Target, ribosome-binding factor A from the Patescibacteria group: MSRRIEQLNEQLKEQLANLIIKEVALDNGLITVCFVNCSTDLKHAKIAISILPDKFGPSVLKKLRKLSGLFSRELKNKLKIRQIPRFHWVLDKTESRAAEIEDIIKKIKEEEI

Starting design, a 69-residue minibinder: PDAYDAVLAEFRRKTDSPRAKRYAAEIVAAARRKGVSPAKTRVYLQQLLLNPDALDAARRVILQEIEAQ

The two are predicted to dock like this:
């Protein structure tokens, strides 16, 4: 499909991971950006997050939603792009199933990953 | 072949980092001992891969989660 969208997904993933480390401190926790999926019109981005321990999930999501405006401003300046999609933060509760599905896909199309 | 061994082997093919490989072995051993499923163990190892600049912290938090099972 669009290599431009795939590149934007990876840029957002990397940059959001860095911003989260800076802005959302967890002393005994880990916040992982699992994937970013931008819409084809570039107006929306789904940001799937894994949080350890699981009990921090709701509070971290609430904080990330509050920080979305800050993240957008920082990314617009850093990436020098005119359009930053609106962020939709979700918990990646299907990470176990994603790993199983990855095995099936990997067996079929190993070189693409 | 043990499913945990397969999970670890898969991880070792995804990185050249000796430290990440060492931490992955620790995580798999703890998961096997505590009865954390191979599928969930793979998810923990993915979090190690996705945090290459925070390997020590990822190891610590992941092991804490496994030991709390």
């Amino acid at each position: 499909m669009s290599r431009r969208i795939e590149q934007l997904n990876e840029q957002l993933k990397e940059q959001l991971a860095n911003l989260i480390i800076k802005e959302v401190a967890l002393d005994n926790g880990l916040i992982t950006v699992c994937f970013v999926n931008c819409s084809t019109d570039l107006k929306h981005a789904k940001i799937a997050i894994s949080i350890l321990p699981d009990k921090f999930g709701p509070s971290v999501l609430k904080k990330l939603r509050k920080l979305s405006g800050l993240f957008s401003r920082e990314l617009k300046n850093k990436l020098k792009i005119r359009q930053i999609p609106r962020f939709h933060w979700v918990l990646d509760k299907t990470e176990s199933r994603a790993a199983e599905i990855e095995d099936i896909i990997k067996k079929i199309k190993e070189e693409e990953i | 072949p043990d499913a945990y061994d397969a999970v670890l082997a898969e991880f070792r093919r995804k990185t050249d980092s000796p430290r990440a490989k060492r931490y992955a072995a620790e995580i798999v051993a703890a998961a096997r001992r505590k009865g954390v499923s191979p599928a969930k163990t793979r998810v923990y190892l993915q979090q190690l891969l996705l945090n290459p600049d925070a390997l020590d912290a990822a190891r610590r938090v992941i092991l804490q989660e496994i030991e709390a099972q």

The site centres on target strands bearing Leu30, Thr32, Ser50 and Leu52, a mix of hydrophobic side chains and hydroxyl groups, beside a target helix bearing Glu95 and Ser96. The binder covers it with helices 3 and 4 and the loop between them. All structures and binding changes here are computed rather than measured. Each step modifies the baseline, the best design so far.

## Step 1: Tyr44 to Trp, Asn51 to Ser

In the starting binder, Tyr44 rests against target Leu52, and Asn51, in the loop, hydrogen bonds to target Thr32. The binder with Trp44 and Ser51 is a far weaker predicted hit than the baseline. It has no reliable modelled pose. Serine may be too short to reach the threonine, or tryptophan too bulky, but their effects cannot be separated.

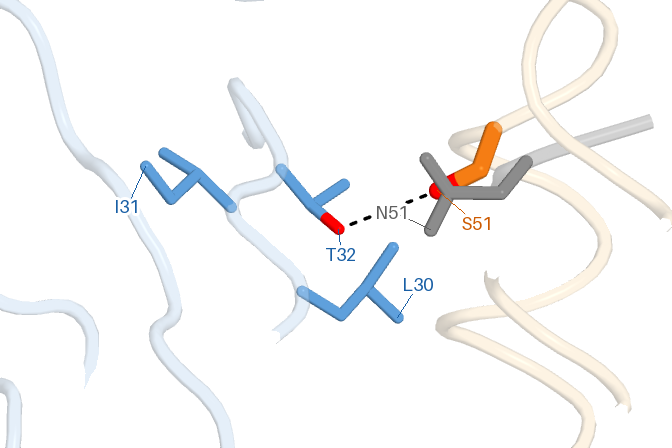
Asn51 to Ser, with the old side chain gray, the new one orange, and target Leu30, Ile31 and Thr32 blue. Throughout, dashed lines are the polar contacts of just the one model drawn; the text counts only contacts that most of the models share.

## Step 2: Val43 to Lys, Glu65 to Tyr

Binder Val43, on helix 3, lies against target Glu95 and Ser96, while Glu65, on helix 4, meets target Pro53. In silico, the variant's affinity declines relative to the baseline. Its placement is uncertain, so contacts cannot say which substitution is responsible. Putting a lysine near a glutamate does not guarantee a gain.

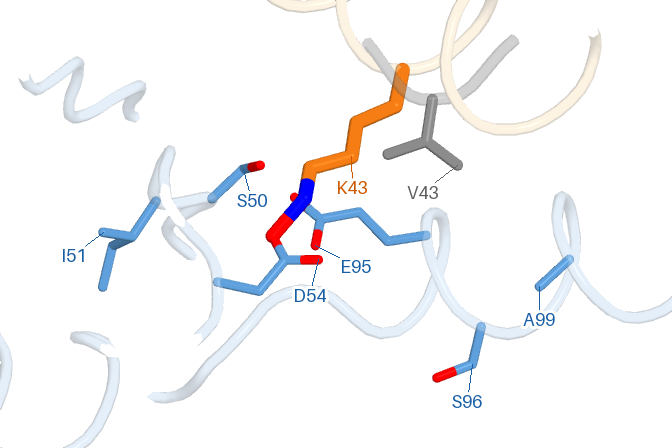
Val43 to Lys, with target residues including Asp54, Glu95 and Ser96.

## Step 3: Ala58 to Phe, Glu65 to Met

Both positions are on binder helix 4, where Ala58 touches target Leu30 and Glu65 touches target Pro53. With these substitutions, predicted binding goes down sharply. No dependable pose emerges. A phenyl ring may not fit where a methyl group sat, though the methionine could also contribute.

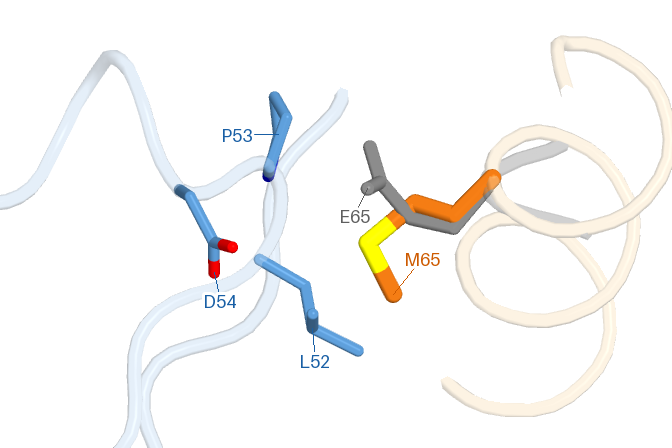
Glu65 to Met, overlaid on the earlier pose, with target Leu52, Pro53 and Asp54.

## Step 4: Lys40 to Arg

Lys40, on binder helix 3, makes no lasting target contact. Grafting arginine onto the baseline leaves its predicted grip about the same. Arg40 grazes target Ser96, Ala99 and Asp103, while binder Val43 loses contact with target Ser96. Exchanging one flexible cation for another seems to add little, and lysine stays.

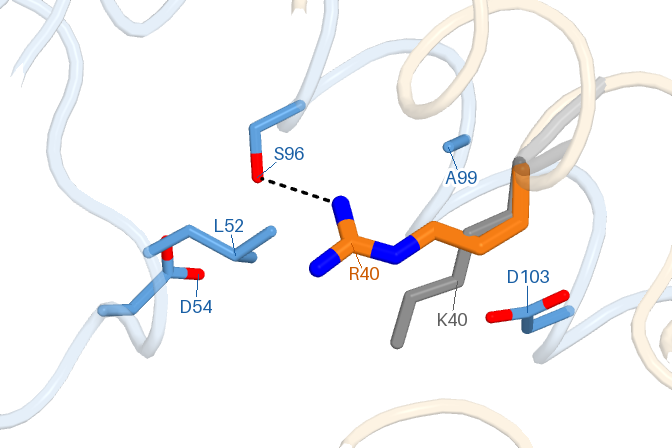
Lys40 to Arg, with the old binder overlaid on the new pose, near target Ser96, Ala99 and Asp103.

## Step 5: Lys14 to Gln

Lys14 sits on binder helix 1, without a consistent partner on the target. The predicted effect of glutamine on binding is neutral. Gln14 finds no partner either, which probably explains the tolerance, although binder Val43 again parts from target Ser96. The substitution is not kept.

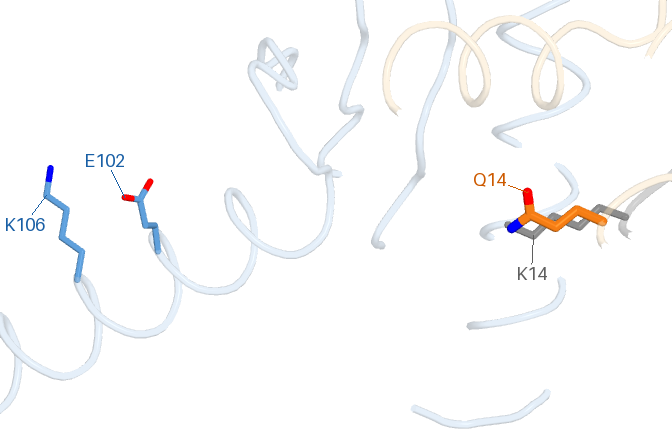
Lys14 to Gln, with target Glu102 and Lys106.

## Step 6: Lys14 to Gln, Val61 to Thr

The same glutamine now accompanies a change on binder helix 4, where Val61 nestles against target Gly29, Leu30 and Leu52. This binder is a much weaker predicted hit than the baseline, and it cannot be placed with confidence. Since Gln14 alone is neutral, Thr61 is the likely cause. Threonine resembles valine in shape but replaces a methyl with a hydroxyl, which is presumably costly to bury against leucines.

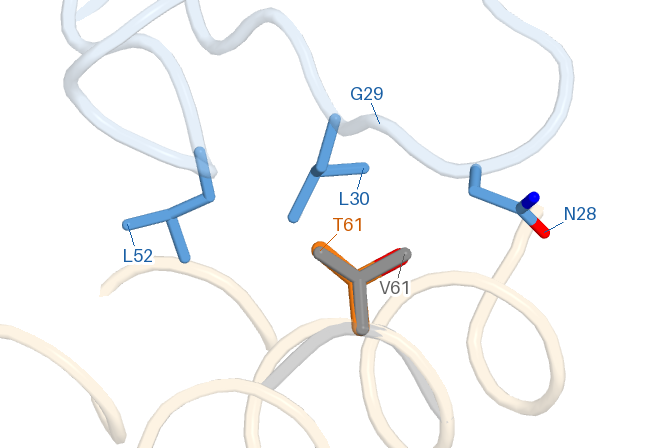
Val61 to Thr, overlaid on the earlier pose, with target Gly29, Leu30 and Leu52.

## Step 7: Ala57 to Lys

Ala57, on binder helix 4, has no stable contact with the target. In silico, the lysine variant's affinity improves over the baseline. Lys57 hydrogen bonds to the backbone of target Leu26 and Gly29. Its length probably lets the amino group reach loop carbonyls that alanine cannot engage. Lys57 joins the baseline.

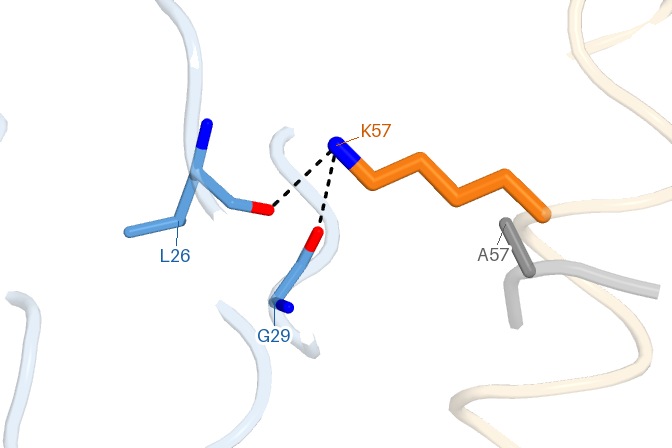
Ala57 to Lys, with target Leu26 and Gly29.

## Step 8: Tyr44 to Leu, Asn51 to Ile

Binder Tyr44 contacts target Leu52, and binder Asn51 hydrogen bonds to target Thr32. With both made aliphatic, predicted binding falls steeply, and the baseline stands.

Leu44 still meets target Leu52, and Ile51 lies against target Leu30 and Thr32 without the hydrogen bond. The pose shifts: binder Ala39 moves from target Ala99 to Ala98 and Ile101, binder Ser37 hydrogen bonds to target Glu102, and binder Val43 leaves target Glu95. The new contacts apparently cannot make up for losing the amide, the aromatic ring, or both.

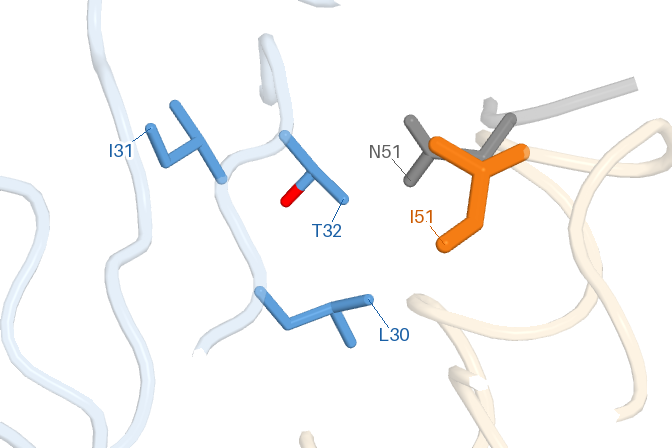
Asn51 to Ile, with target Leu30, Ile31 and Thr32.

## Step 9: Gln46 to Arg

Gln46, on binder helix 3, only brushes target Glu95. Grafting arginine here leaves the modelled grip essentially unchanged. Yet Arg46 lies along target Glu95 and forms salt bridges with it and with target Asp92. Exposed ion pairs often barely repay the cost of displacing water, which may apply here. The baseline keeps glutamine.

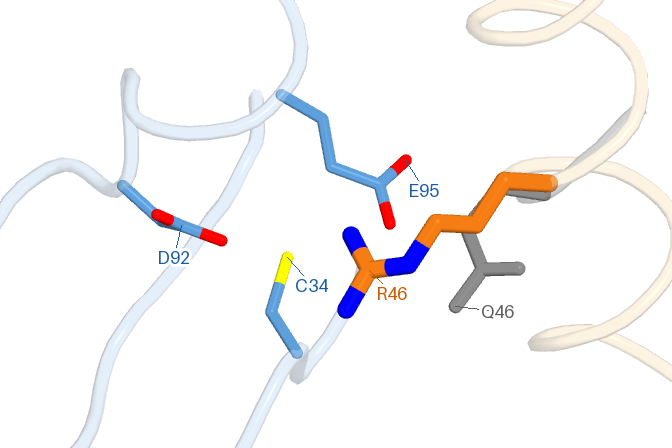
Gln46 to Arg, with target Cys34, Asp92 and Glu95.

## Step 10: Lys40 to Leu, Ile62 to Thr

In this baseline, binder Lys40 grazes target Ala99, and Ile62, on helix 4, grazes target Leu52. The pair's predicted effect on binding is neutral, and neither is kept.

Thr62 remains marginal, while Leu40 settles against target Thr94 and Ala98. Binder Ala39 and Arg42 gain contact with target Ile101, but other contacts go, including the hydrogen bond from binder Gln47 to target Ser50. Gains and losses plausibly cancel.

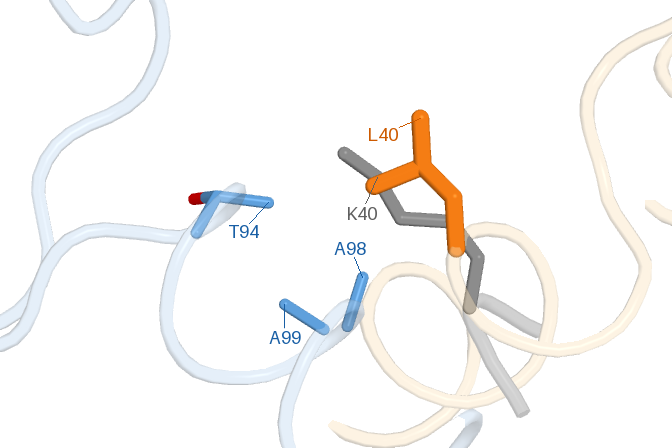
Lys40 to Leu, with target Thr94, Ala98 and Ala99.

## Step 11: Asn51 to Tyr

Binder Asn51, the hydrogen-bond partner of target Thr32, now changes alone. The binder with Tyr51 is a far weaker predicted hit than the baseline, with no trustworthy pose. Variants carrying serine, isoleucine and tyrosine here all fare badly, suggesting a need for asparagine's particular size and polarity, though only this step isolates the position.

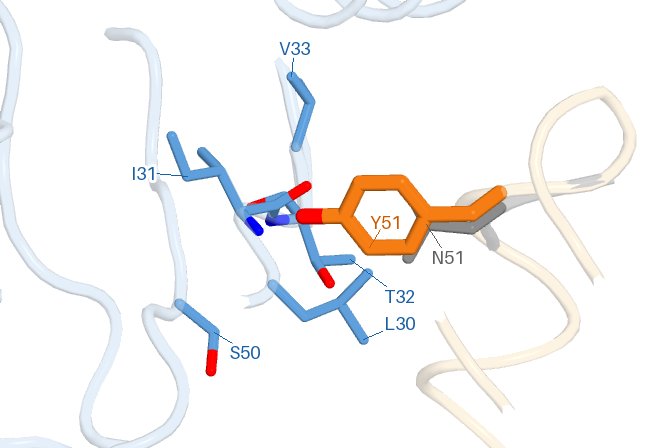
Asn51 to Tyr, overlaid on the earlier pose, with target residues including Leu30, Thr32 and Ser50.

## Step 12: Gln47 to His, Asp53 to Asn

Gln47, on binder helix 3, hydrogen bonds to target Ser50, while Asp53, in the binder's loop, skims target Asn18 and Ile21. In silico, affinity improves greatly over the baseline, and both substitutions are carried forward.

His47 hydrogen bonds to target Thr32 as well as Ser50, and presses against target Leu30, Ser50 and Leu52. A flat ring with polar nitrogens seems well matched to this mixed surface. Meanwhile, binder Asn53 hydrogen bonds to target Asn18. Either substitution, or both, could supply the gain.

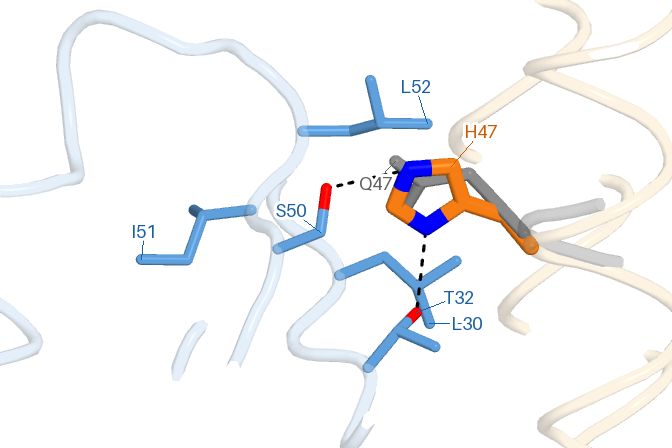
Gln47 to His, with target Leu30, Thr32, Ser50 and Leu52.

## Step 13: Ala54 to Val, Arg60 to Ile

Binder loop residue Ala54 lightly touches target Ile21, and Arg60, on helix 4, hydrogen bonds to the backbone of target Asp27. With both replaced, predicted binding stays put, as does the baseline. Val54 sits more fully on target Ile21, and binder Asn51 gains contact with target Leu30, but Ile60 disengages. Added packing may offset the lost hydrogen bond.

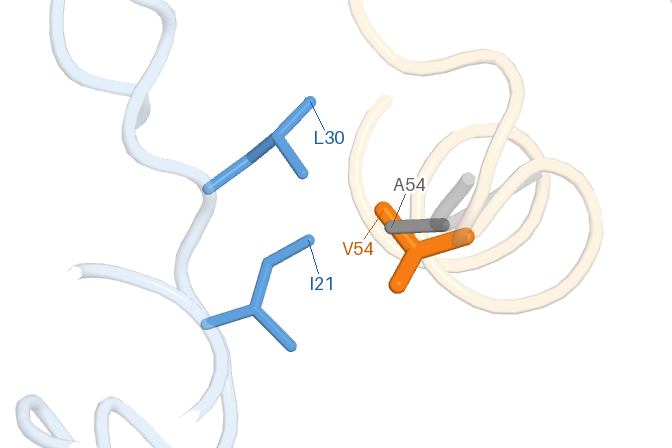
Ala54 to Val, with target Ile21 and Leu30.

## Step 14: Lys40 to Phe, Gln46 to Arg

On binder helix 3, Lys40 and Gln46 make only glancing contact with target Ala99 and Glu95, respectively. Grafting both substitutions onto the baseline improves its predicted grip, and both are kept.

Phe40 lies across Ser96, Ala99 and Glu100 of the target helix, and Arg46 rests on target Glu95. Arg46 alone is neutral in step 9, which points toward the broad phenyl ring as the source of the gain. The baseline has since changed, however, so that reading is tentative.

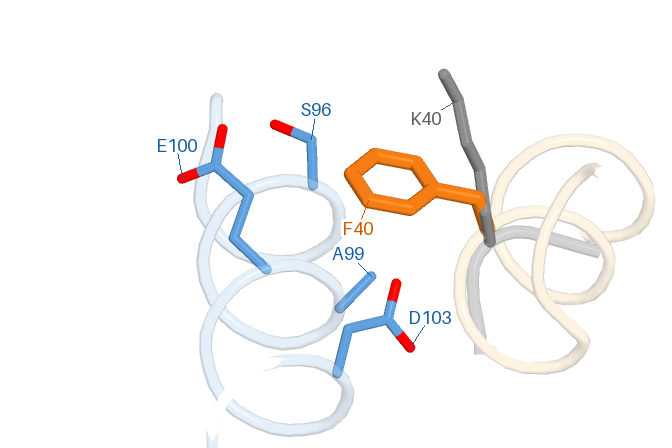
Lys40 to Phe, with target Ser96, Ala99, Glu100 and Asp103.

## Step 15: Ala20 to Phe

Ala20, on binder helix 2, lies away from the target. The computed effect of phenylalanine on binding is neutral. Phe20 is also out of reach, which probably explains the result, although binder Val61 loses contact with target Leu52. Alanine stays.

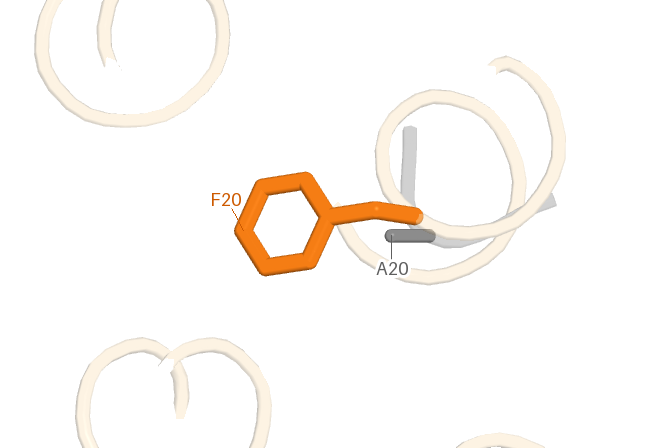
Ala20 to Phe, with no target residue near enough to draw.

## Step 16: Ala58 to Trp

Binder Ala58 sets its methyl group against target Leu30. The binder with Trp58 is a far weaker predicted hit than the baseline.

Trp58 reaches target Ile21, Leu30 and Ile31, and binder Arg46 gains a salt bridge to target Glu95. However, binder Asn53 and Lys57 lose their hydrogen bonds to target Asn18 and Gly29, respectively, and binder Val61 leaves target Leu52. The large ring probably wedges its neighbours away, a reading that also fits Phe58 in step 3.

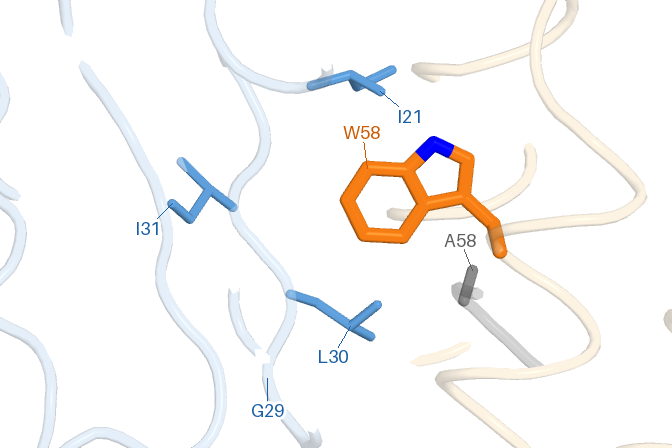
Ala58 to Trp, with target Ile21, Gly29, Leu30 and Ile31.

## The best design

The design from step 14 ranks highest, with predicted binding far better than that of the start. It carries Lys40 to Phe, Gln46 to Arg, Gln47 to His, Asp53 to Asn and Ala57 to Lys.

Final sequence: PDAYDAVLAEFRRKTDSPRAKRYAAEIVAAARRKGVSPAFTRVYLRHLLLNPNALDKARRVILQEIEAQ

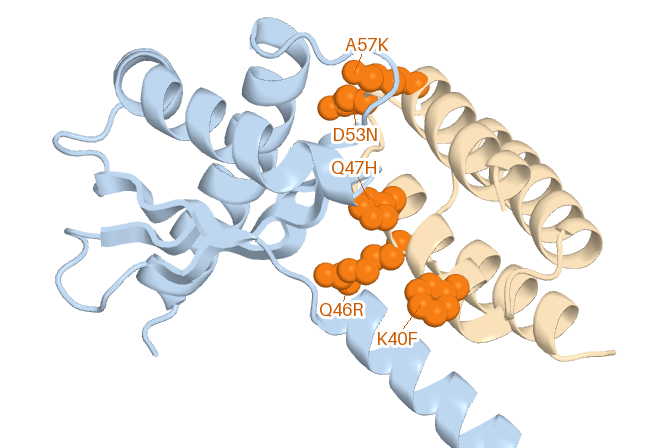
The final complex, with the target pale blue, the binder pale orange, and side chains that differ from the start as orange spheres.

## What this target wants

Over the target strands, the predictions favor compact polar groups surrounded by close hydrophobic packing. Binder Asn51 and His47 pair with the target's hydroxyls, while Tyr44, a small Ala58 and a nonpolar Val61 cover target Leu30 and Leu52.

At the rim, they favor a long hydrogen-bond donor at binder position 57 to reach the target loop's backbone. Binder Asn53 supplies an amide for target Asn18, though its benefit is seen only together with His47. Against the target helix, the favored binder combination is an aromatic ring at 40 with arginine at 46.

The predictions argue against bulk at binder position 58, a hydroxyl at 61 and replacing Asn51. The changes tried at binder positions 14 and 20 bring no predicted gain, nor do the salt bridges from position 46 by themselves. New contacts appear most useful when they leave the central hydrogen bonds and packing intact.